# Minibinder mutations against a colicin D immunity protein domain

The target was a colicin D immunity protein domain-containing protein from Sporomusaceae.

Target sequence: MTAAAEKLKAICLDFLNQKIDLFDYLEAFAETYAEVEDALNDEEYEVFDQISEDNGMAIFADAEYDADFALSEEELREQVAQHLAALG

Starting binder sequence: DEDDENDSPEEKRRKRDRVRARAREIEKKVMAQAPALTQEEVARLGRAEFEKLLEATKSPKLRAIVLFLLSVFMRRVAHYHRRRNRALAAQ

A model of the two together, with the target as the first chain:
């Protein structure tokens, strides 16, 4: 597993283990992903790119419009865990 | 002001997930053609398909999701072509 993927995985695990809250997670993941995206191998990219999409779907809850269309924090945790499990 | 709220939370979730599934279908269809196309051709083809999805989507909230998914698609296209260009340069 690349160093880029190790950094992103650590941020995701902190979120899953409730060491950081949703806002801190979304910020840390986005900053790190922008720095390391091109260093991921193809398998790692597919996993973390899907997590990035899921993170974006959770952001709609903060838009003050209709949180029911967004991923809830619980839904996001489930999706992140599923995607990480696919990473061997 | 409650027309958008007539849907149950579960109905909204299903509509969201269907839009995401439609976007994945578009991406799969377009990227299957990517090896024979330039980056600009892939982007144009995908944008046209996402525009059809946007036209078919009336809810303002779901339209915002379609636009977000288009942006994700464009990022994926750029990544695919950077990786492909690196592989070609190595040979």
């Amino acid at each position: 597993m690349t160093a880029a993927a190790e950094k992103l995985k650590a941020i995701c695990l902190d979120f899953l283990n409730q060491k950081i809250d949703l806002f801190d997670y979304l910020e840390a993941f986005a900053e790190t992903y922008a720095e390391v995206e091109d260093a991921l191998n193809d398998e790692e990219y597919e996993v973390f790119d899907q997590i990035s999409e899921d993170n974006g779907m959770a952001i709609f809850a903060d838009a003050e419009y209709d949180a029911d269309f967004a991923l809830s924090e619980e839904e996001l945790r489930e999706q992140v865990a599923q995607h990480l499990a696919a990473l061997g | 002001d409650e027309d958008d709220e007539n849907d149950s939370p579960e109905e909204k979730r299903r509509k969201r997930d269907r839009v995401r599934a439609r976007a994945r279908e578009i991406e799969k269809k377009v990227m299957a053609q990517a090896p024979a196309l330039t980056q600009e051709e892939v982007a144009r083809l995908g944008r046209a398909e996402f525009e059809k999805l946007l036209e078919a989507t009336k809810s303002p909230k779901l339209r915002a999701i379609v636009l977000f998914l288009l942006s994700v698609f464009m990022r994926r296209v750029a990544h695919y072509h950077r990786r492909r260009n690196r592989a070609l340069a190595a040979q």

All structures and effects on binding described here came from computation, not from experiment.

## Round 1: K61R

The predicted affinity of the K61R variant came out about even with the starting design. Lys61, on the binder's third helix, lay against the target's Tyr65, Asp66 and Phe69, and arginine touched the same residues. One long, positive side chain apparently served as well as the other, and lysine stayed.

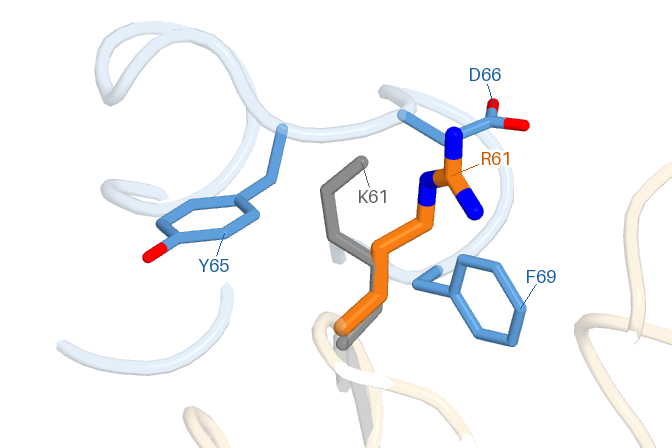
K61R beside the target's Tyr65, Asp66 and Phe69, with the old side chain in gray, the new one in orange and target residues in blue. These views use one predicted model apiece and draw its polar contacts as dashes; the description keeps to bonds found in a majority of the models.

## Round 2: R20Y

For R20Y, the prediction was a large loss of affinity. Arg20, on the binder's first helix, formed salt bridges with the target's Glu53 and Asp54 and rested against Met57. The tyrosine variant could not be placed reliably, so its contacts were unknown. Removing a positive charge from this acidic patch was a plausible cause, and the mutation was dropped.

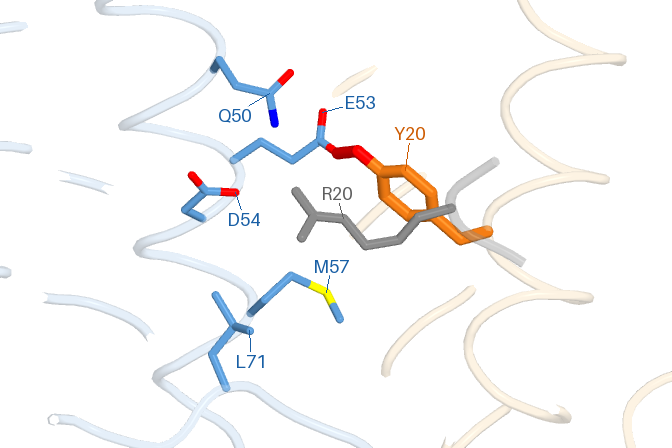
R20Y with the target's Gln50, Glu53, Asp54, Met57 and Leu71.

## Round 3: R83N

R83N was likely a setback for binding. Arg83, late in the binder's third helix, made a salt bridge with the target's Asp42, which the shorter, neutral asparagine hardly reached. Elsewhere, the binder's Lys12 and Lys61 lost their packing against the target's Asp66 and Tyr65, respectively. The missing charge pair was the simplest explanation, and arginine was kept.

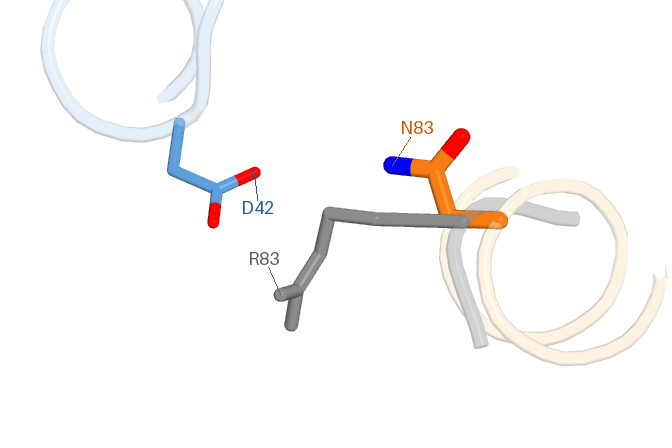
R83N and the target's Asp42.

## Round 4: I65F

Judged against the best design so far, still the starting sequence, I65F was predicted to bind far more weakly. Ile65, on the binder's third helix, sat against the target's hydrophobic Met57 and Phe60. Phenylalanine gave no trustworthy model of the complex. Its rigid ring may have been a poor fit for the space, and it was not retained.

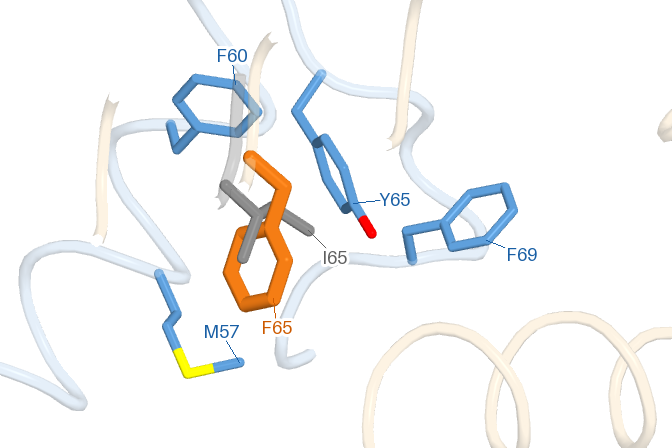
I65F among the target's Met57, Phe60, Tyr65 and Phe69.

## Round 5: R47L

The computed affinity of the R47L variant came out ahead. Position 47 lay on the binder's second helix, where neither arginine nor leucine made a lasting contact with the target, so the contacts did not explain the gain. An indirect effect on the binder's fold was possible. R47L was carried forward into the best design so far.

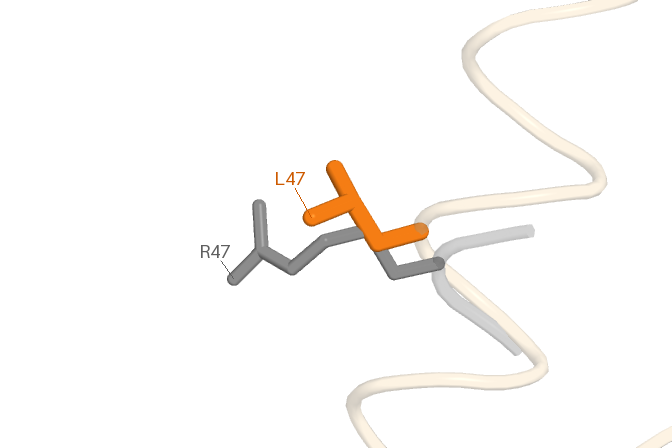
R47L, with no target residue near enough to be drawn.

## Round 6: V72A

The predicted outcome for V72A was a loss of affinity. Val72, on the binder's third helix, packed against the target's Glu53, whereas alanine only grazed it. The binder's Glu27 also ended up near Glu53, bringing like charges together, and its Arg75 lost a hydrogen bond to the target's Ser52. Valine's extra bulk probably helped seat the helix, and it stayed.

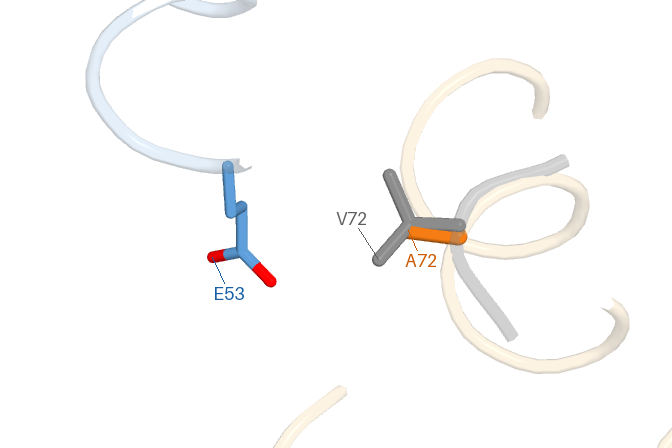
V72A and the target's Glu53.

## Round 7: I65M

I65M was likely a step backward for binding. At binder position 65, methionine kept isoleucine's contacts with the target's Met57 and Phe60 and also reached Phe69. The wider reach brought no benefit, which suggested that isoleucine's compact, branched shape mattered more than touching additional residues. The mutation was discarded.

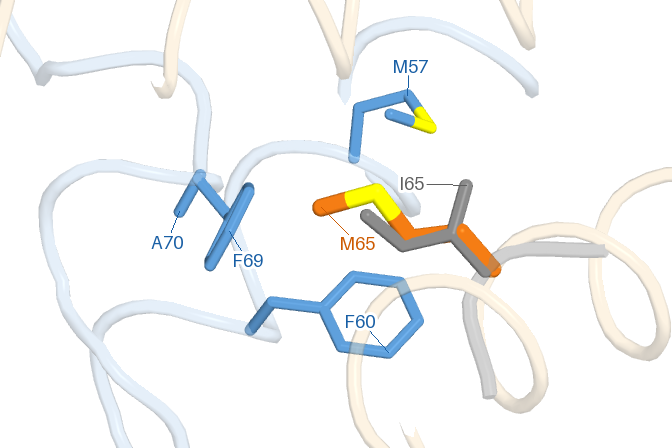
I65M with the target's Met57, Phe60, Phe69 and Ala70.

## Round 8: L62G

Relative to the best design so far, L62G reduced predicted binding. Leu62, on the binder's third helix, leaned on the target's Phe69, while glycine made no consistent target contact. The hydrogen bond from the binder's Arg75 to the target's Ser52 also disappeared. Glycine has no side chain to pack and tends to destabilize helices, either of which could have contributed. Leucine was kept.

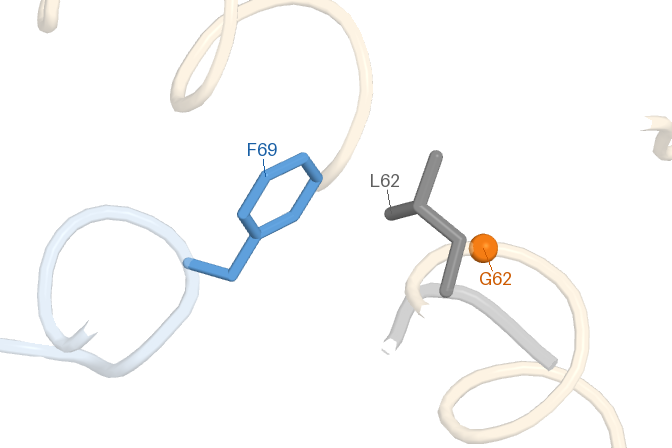
L62G and the target's Phe69.

## Round 9: R83Y

Set against the best design so far, the modelled affinity of the R83Y variant came out behind. Tyrosine replaced the salt bridge from the binder's Arg83 to the target's Asp42 with a hydrogen bond, and the binder's Arg75 again lost its bond to the target's Ser52. Together with R83N, this suggested that Asp42 favored a charged partner over a merely polar one. Arginine remained.

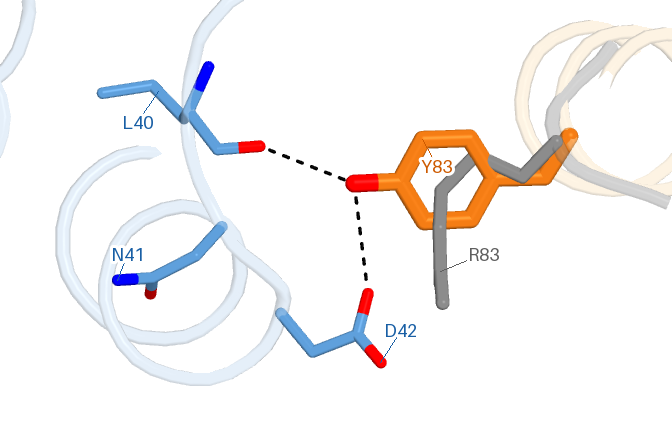
R83Y near the target's Leu40, Asn41 and Asp42.

## Round 10: K61N

For K61N, the prediction was a gain of affinity. The binder's Lys61 had packed against Tyr65, Asp66 and Phe69 of the target. Asparagine gave up the packing on Tyr65 and Asp66, kept that on Phe69, and formed a hydrogen bond to the backbone of Asp66. Its short amide seemed to suit this target loop better than lysine or arginine, neither of which had made that bond. K61N joined R47L in the best design so far.

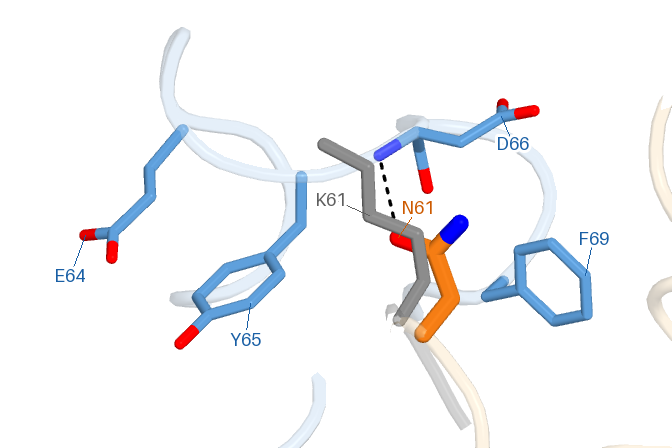
K61N beside the target's Glu64, Tyr65, Asp66 and Phe69.

## Round 11: I65L

I65L was expected to weaken binding. Leucine at binder position 65 still touched the target's Met57 but lost Phe60, and the binder's His79 no longer packed against the target's Glu37. Leucine matches isoleucine in size but branches farther from the backbone, so this result, like I65F and I65M, pointed to a need for a particular shape. Isoleucine stayed.

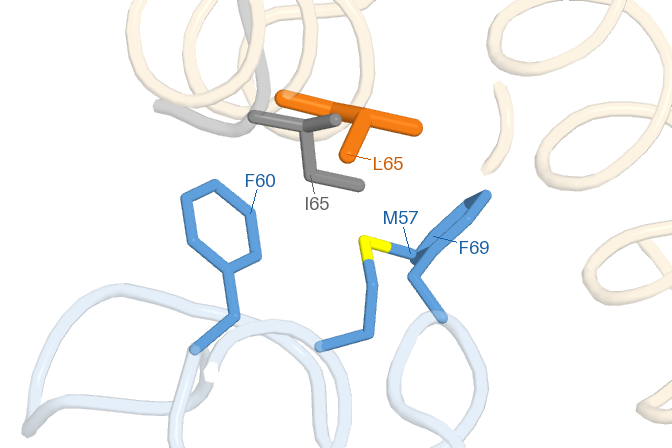
I65L with the target's Met57, Phe60 and Phe69.

## Round 12: R20Q

Judged against the best design so far, R20Q diminished computed binding. Glutamine preserved the packing of the binder's Arg20 on the target's Met57, but only a hydrogen bond to Glu53 replaced the salt bridges to Glu53 and Asp54. Both neutral replacements at this position had fared worse than arginine, consistent with a need for positive charge. The mutation was dropped.

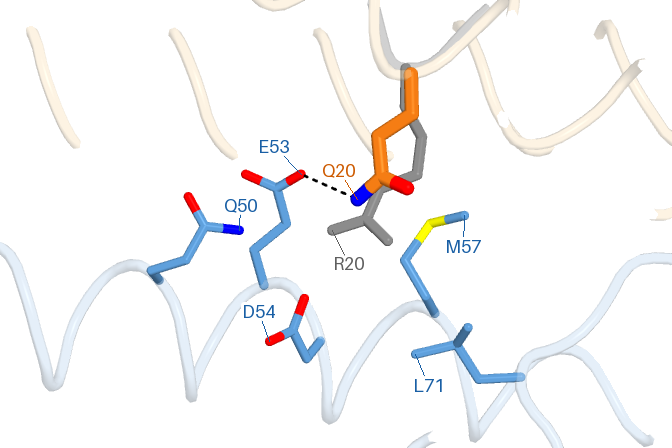
R20Q with the target's Gln50, Glu53, Asp54, Met57 and Leu71.

## Round 13: R16Y

The predicted affinity of the R16Y variant came out far behind the best design so far. Arg16, on the binder's first helix, packed against the target's Met57, Phe69 and Ala70, hydrogen-bonded to the Ala70 backbone and formed a salt bridge with Glu75. Tyrosine retained only the packing on Met57 and Phe69, and the binder's Lys12 stopped packing on the target's Asp66. The ring could apparently stand in for much of arginine's nonpolar stem but not its charged tip. Arginine was retained.

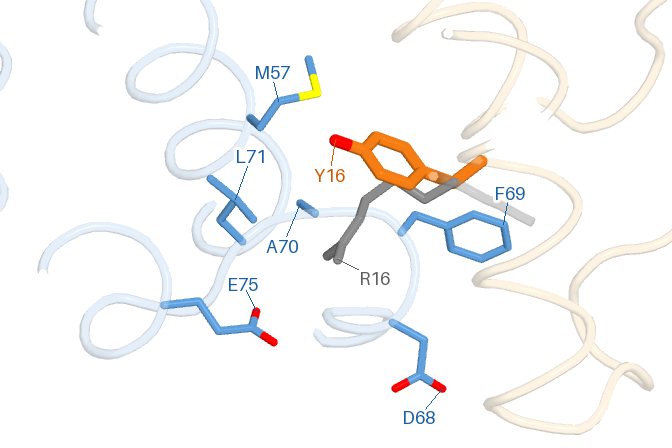
R16Y among the target's Met57, Asp68, Phe69, Ala70, Leu71 and Glu75.

## Round 14: R82H

The predicted outcome for R82H was essentially no change in affinity. Arg82, late in the binder's third helix, packed against the target's Asp38 and formed a salt bridge with it, whereas histidine made a hydrogen bond. The binder's Arg86 picked up a salt bridge to Asp38, perhaps compensating. Meanwhile, the binder's Asn61 gained packing on the target's Tyr65, and its His79 lost packing on the target's Glu37. The mutation was not adopted.

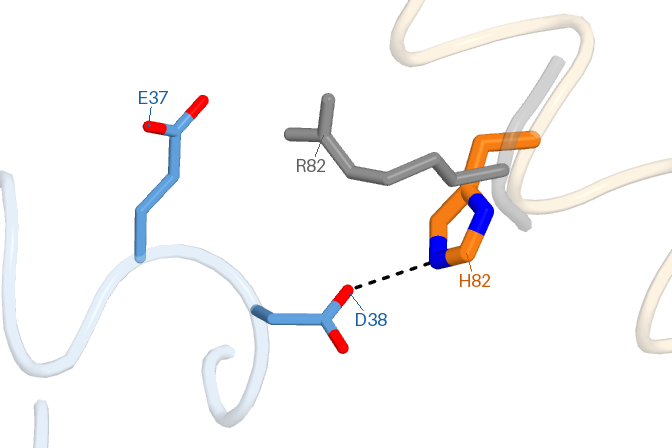
R82H beside the target's Glu37 and Asp38.

## Round 15: L62V

L62V was likely a wash for binding. Valine only brushed the target's Phe69, against which the binder's Leu62 had packed. However, the binder's Lys15 and Ile65 gained contact with that ring, and its His79 formed a hydrogen bond to the target's Glu37. Neighboring side chains seemed able to cover for the smaller residue. With no predicted advantage for valine, leucine stayed.

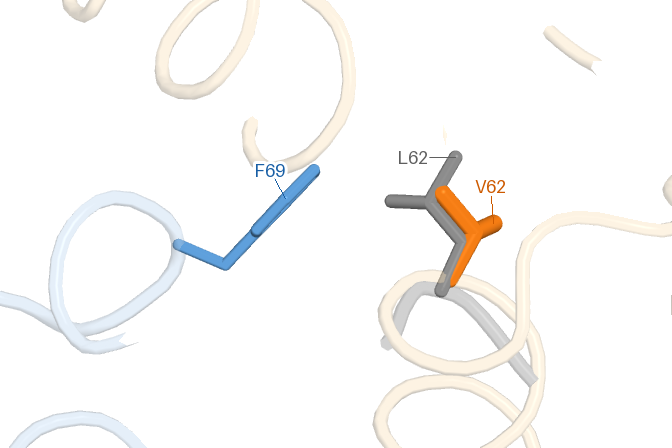
L62V and the target's Phe69.

## Round 16: L62A

Compared with the best design so far, L62A left predicted binding about the same and was not carried forward. Alanine, like valine, scarcely touched the target's Phe69, and the binder's Lys15 and Ile65 again packed against the ring. Leucine's bulk therefore looked dispensable. Glycine's earlier loss may have reflected helix flexibility or the absence of any side chain, although it was tested before K61N was added.

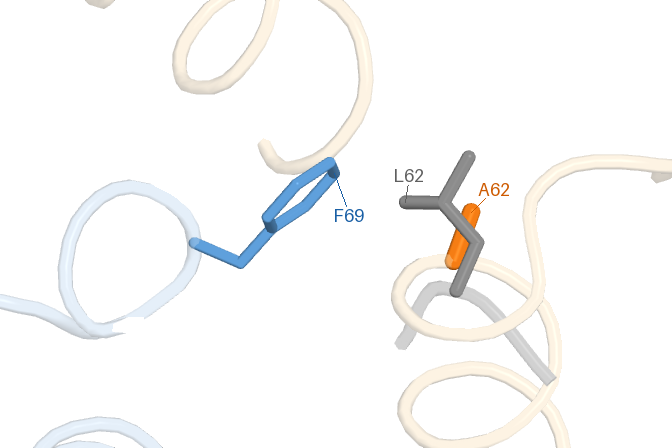
L62A and the target's Phe69.

## Final design and what the target favors

The best design overall carried R47L/K61N. It was predicted to bind better than the starting design, and its interface was modelled with confidence.

Final binder sequence: DEDDENDSPEEKRRKRDRVRARAREIEKKVMAQAPALTQEEVARLGLAEFEKLLEATKSPNLRAIVLFLLSVFMRRVAHYHRRRNRALAAQ

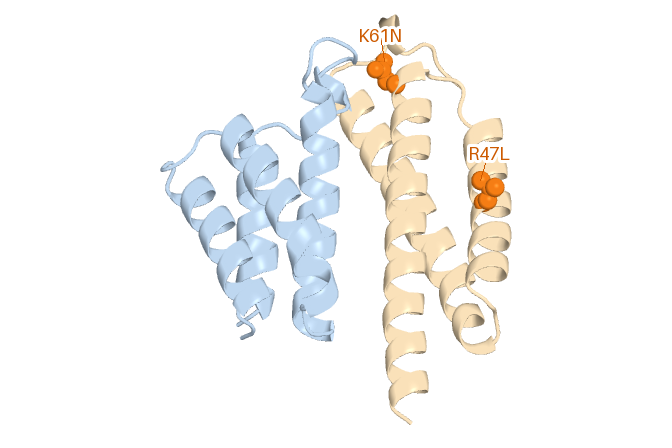
The whole final complex, with the target in pale blue, the binder in pale orange and the side chains changed by R47L/K61N as orange spheres.

The predictions favored positive side chains on the binder's first and third helices, facing the target's acidic residues. The binder's Arg16 paired with the target's Glu75, Arg20 with Glu53 and Asp54, and Arg83 with Asp42, and every neutral replacement tried at those positions lowered predicted affinity. The binder's Lys12 and Arg76 also formed salt bridges, to the target's Asp66/Asp68 and Asp49/Glu53 respectively, but were not varied.

The target's Met57, Phe60 and Phe69 offered a hydrophobic surface where fit appeared to matter. The predictions favored isoleucine at binder position 65, next to the untested Phe68, and valine over alanine at 72. At 61 they preferred asparagine, which bonded to the target's loop backbone, over a long basic residue. Leucine was favored at 47 without any evident contact. Position 62 tolerated valine or alanine, and 82 tolerated histidine.

On these predictions, a binder should avoid losing the positive charge at 16, 20 or 83, especially to tyrosine at 16 or 20. It should also avoid phenylalanine, methionine or leucine at 65, alanine at 72 and glycine at 62.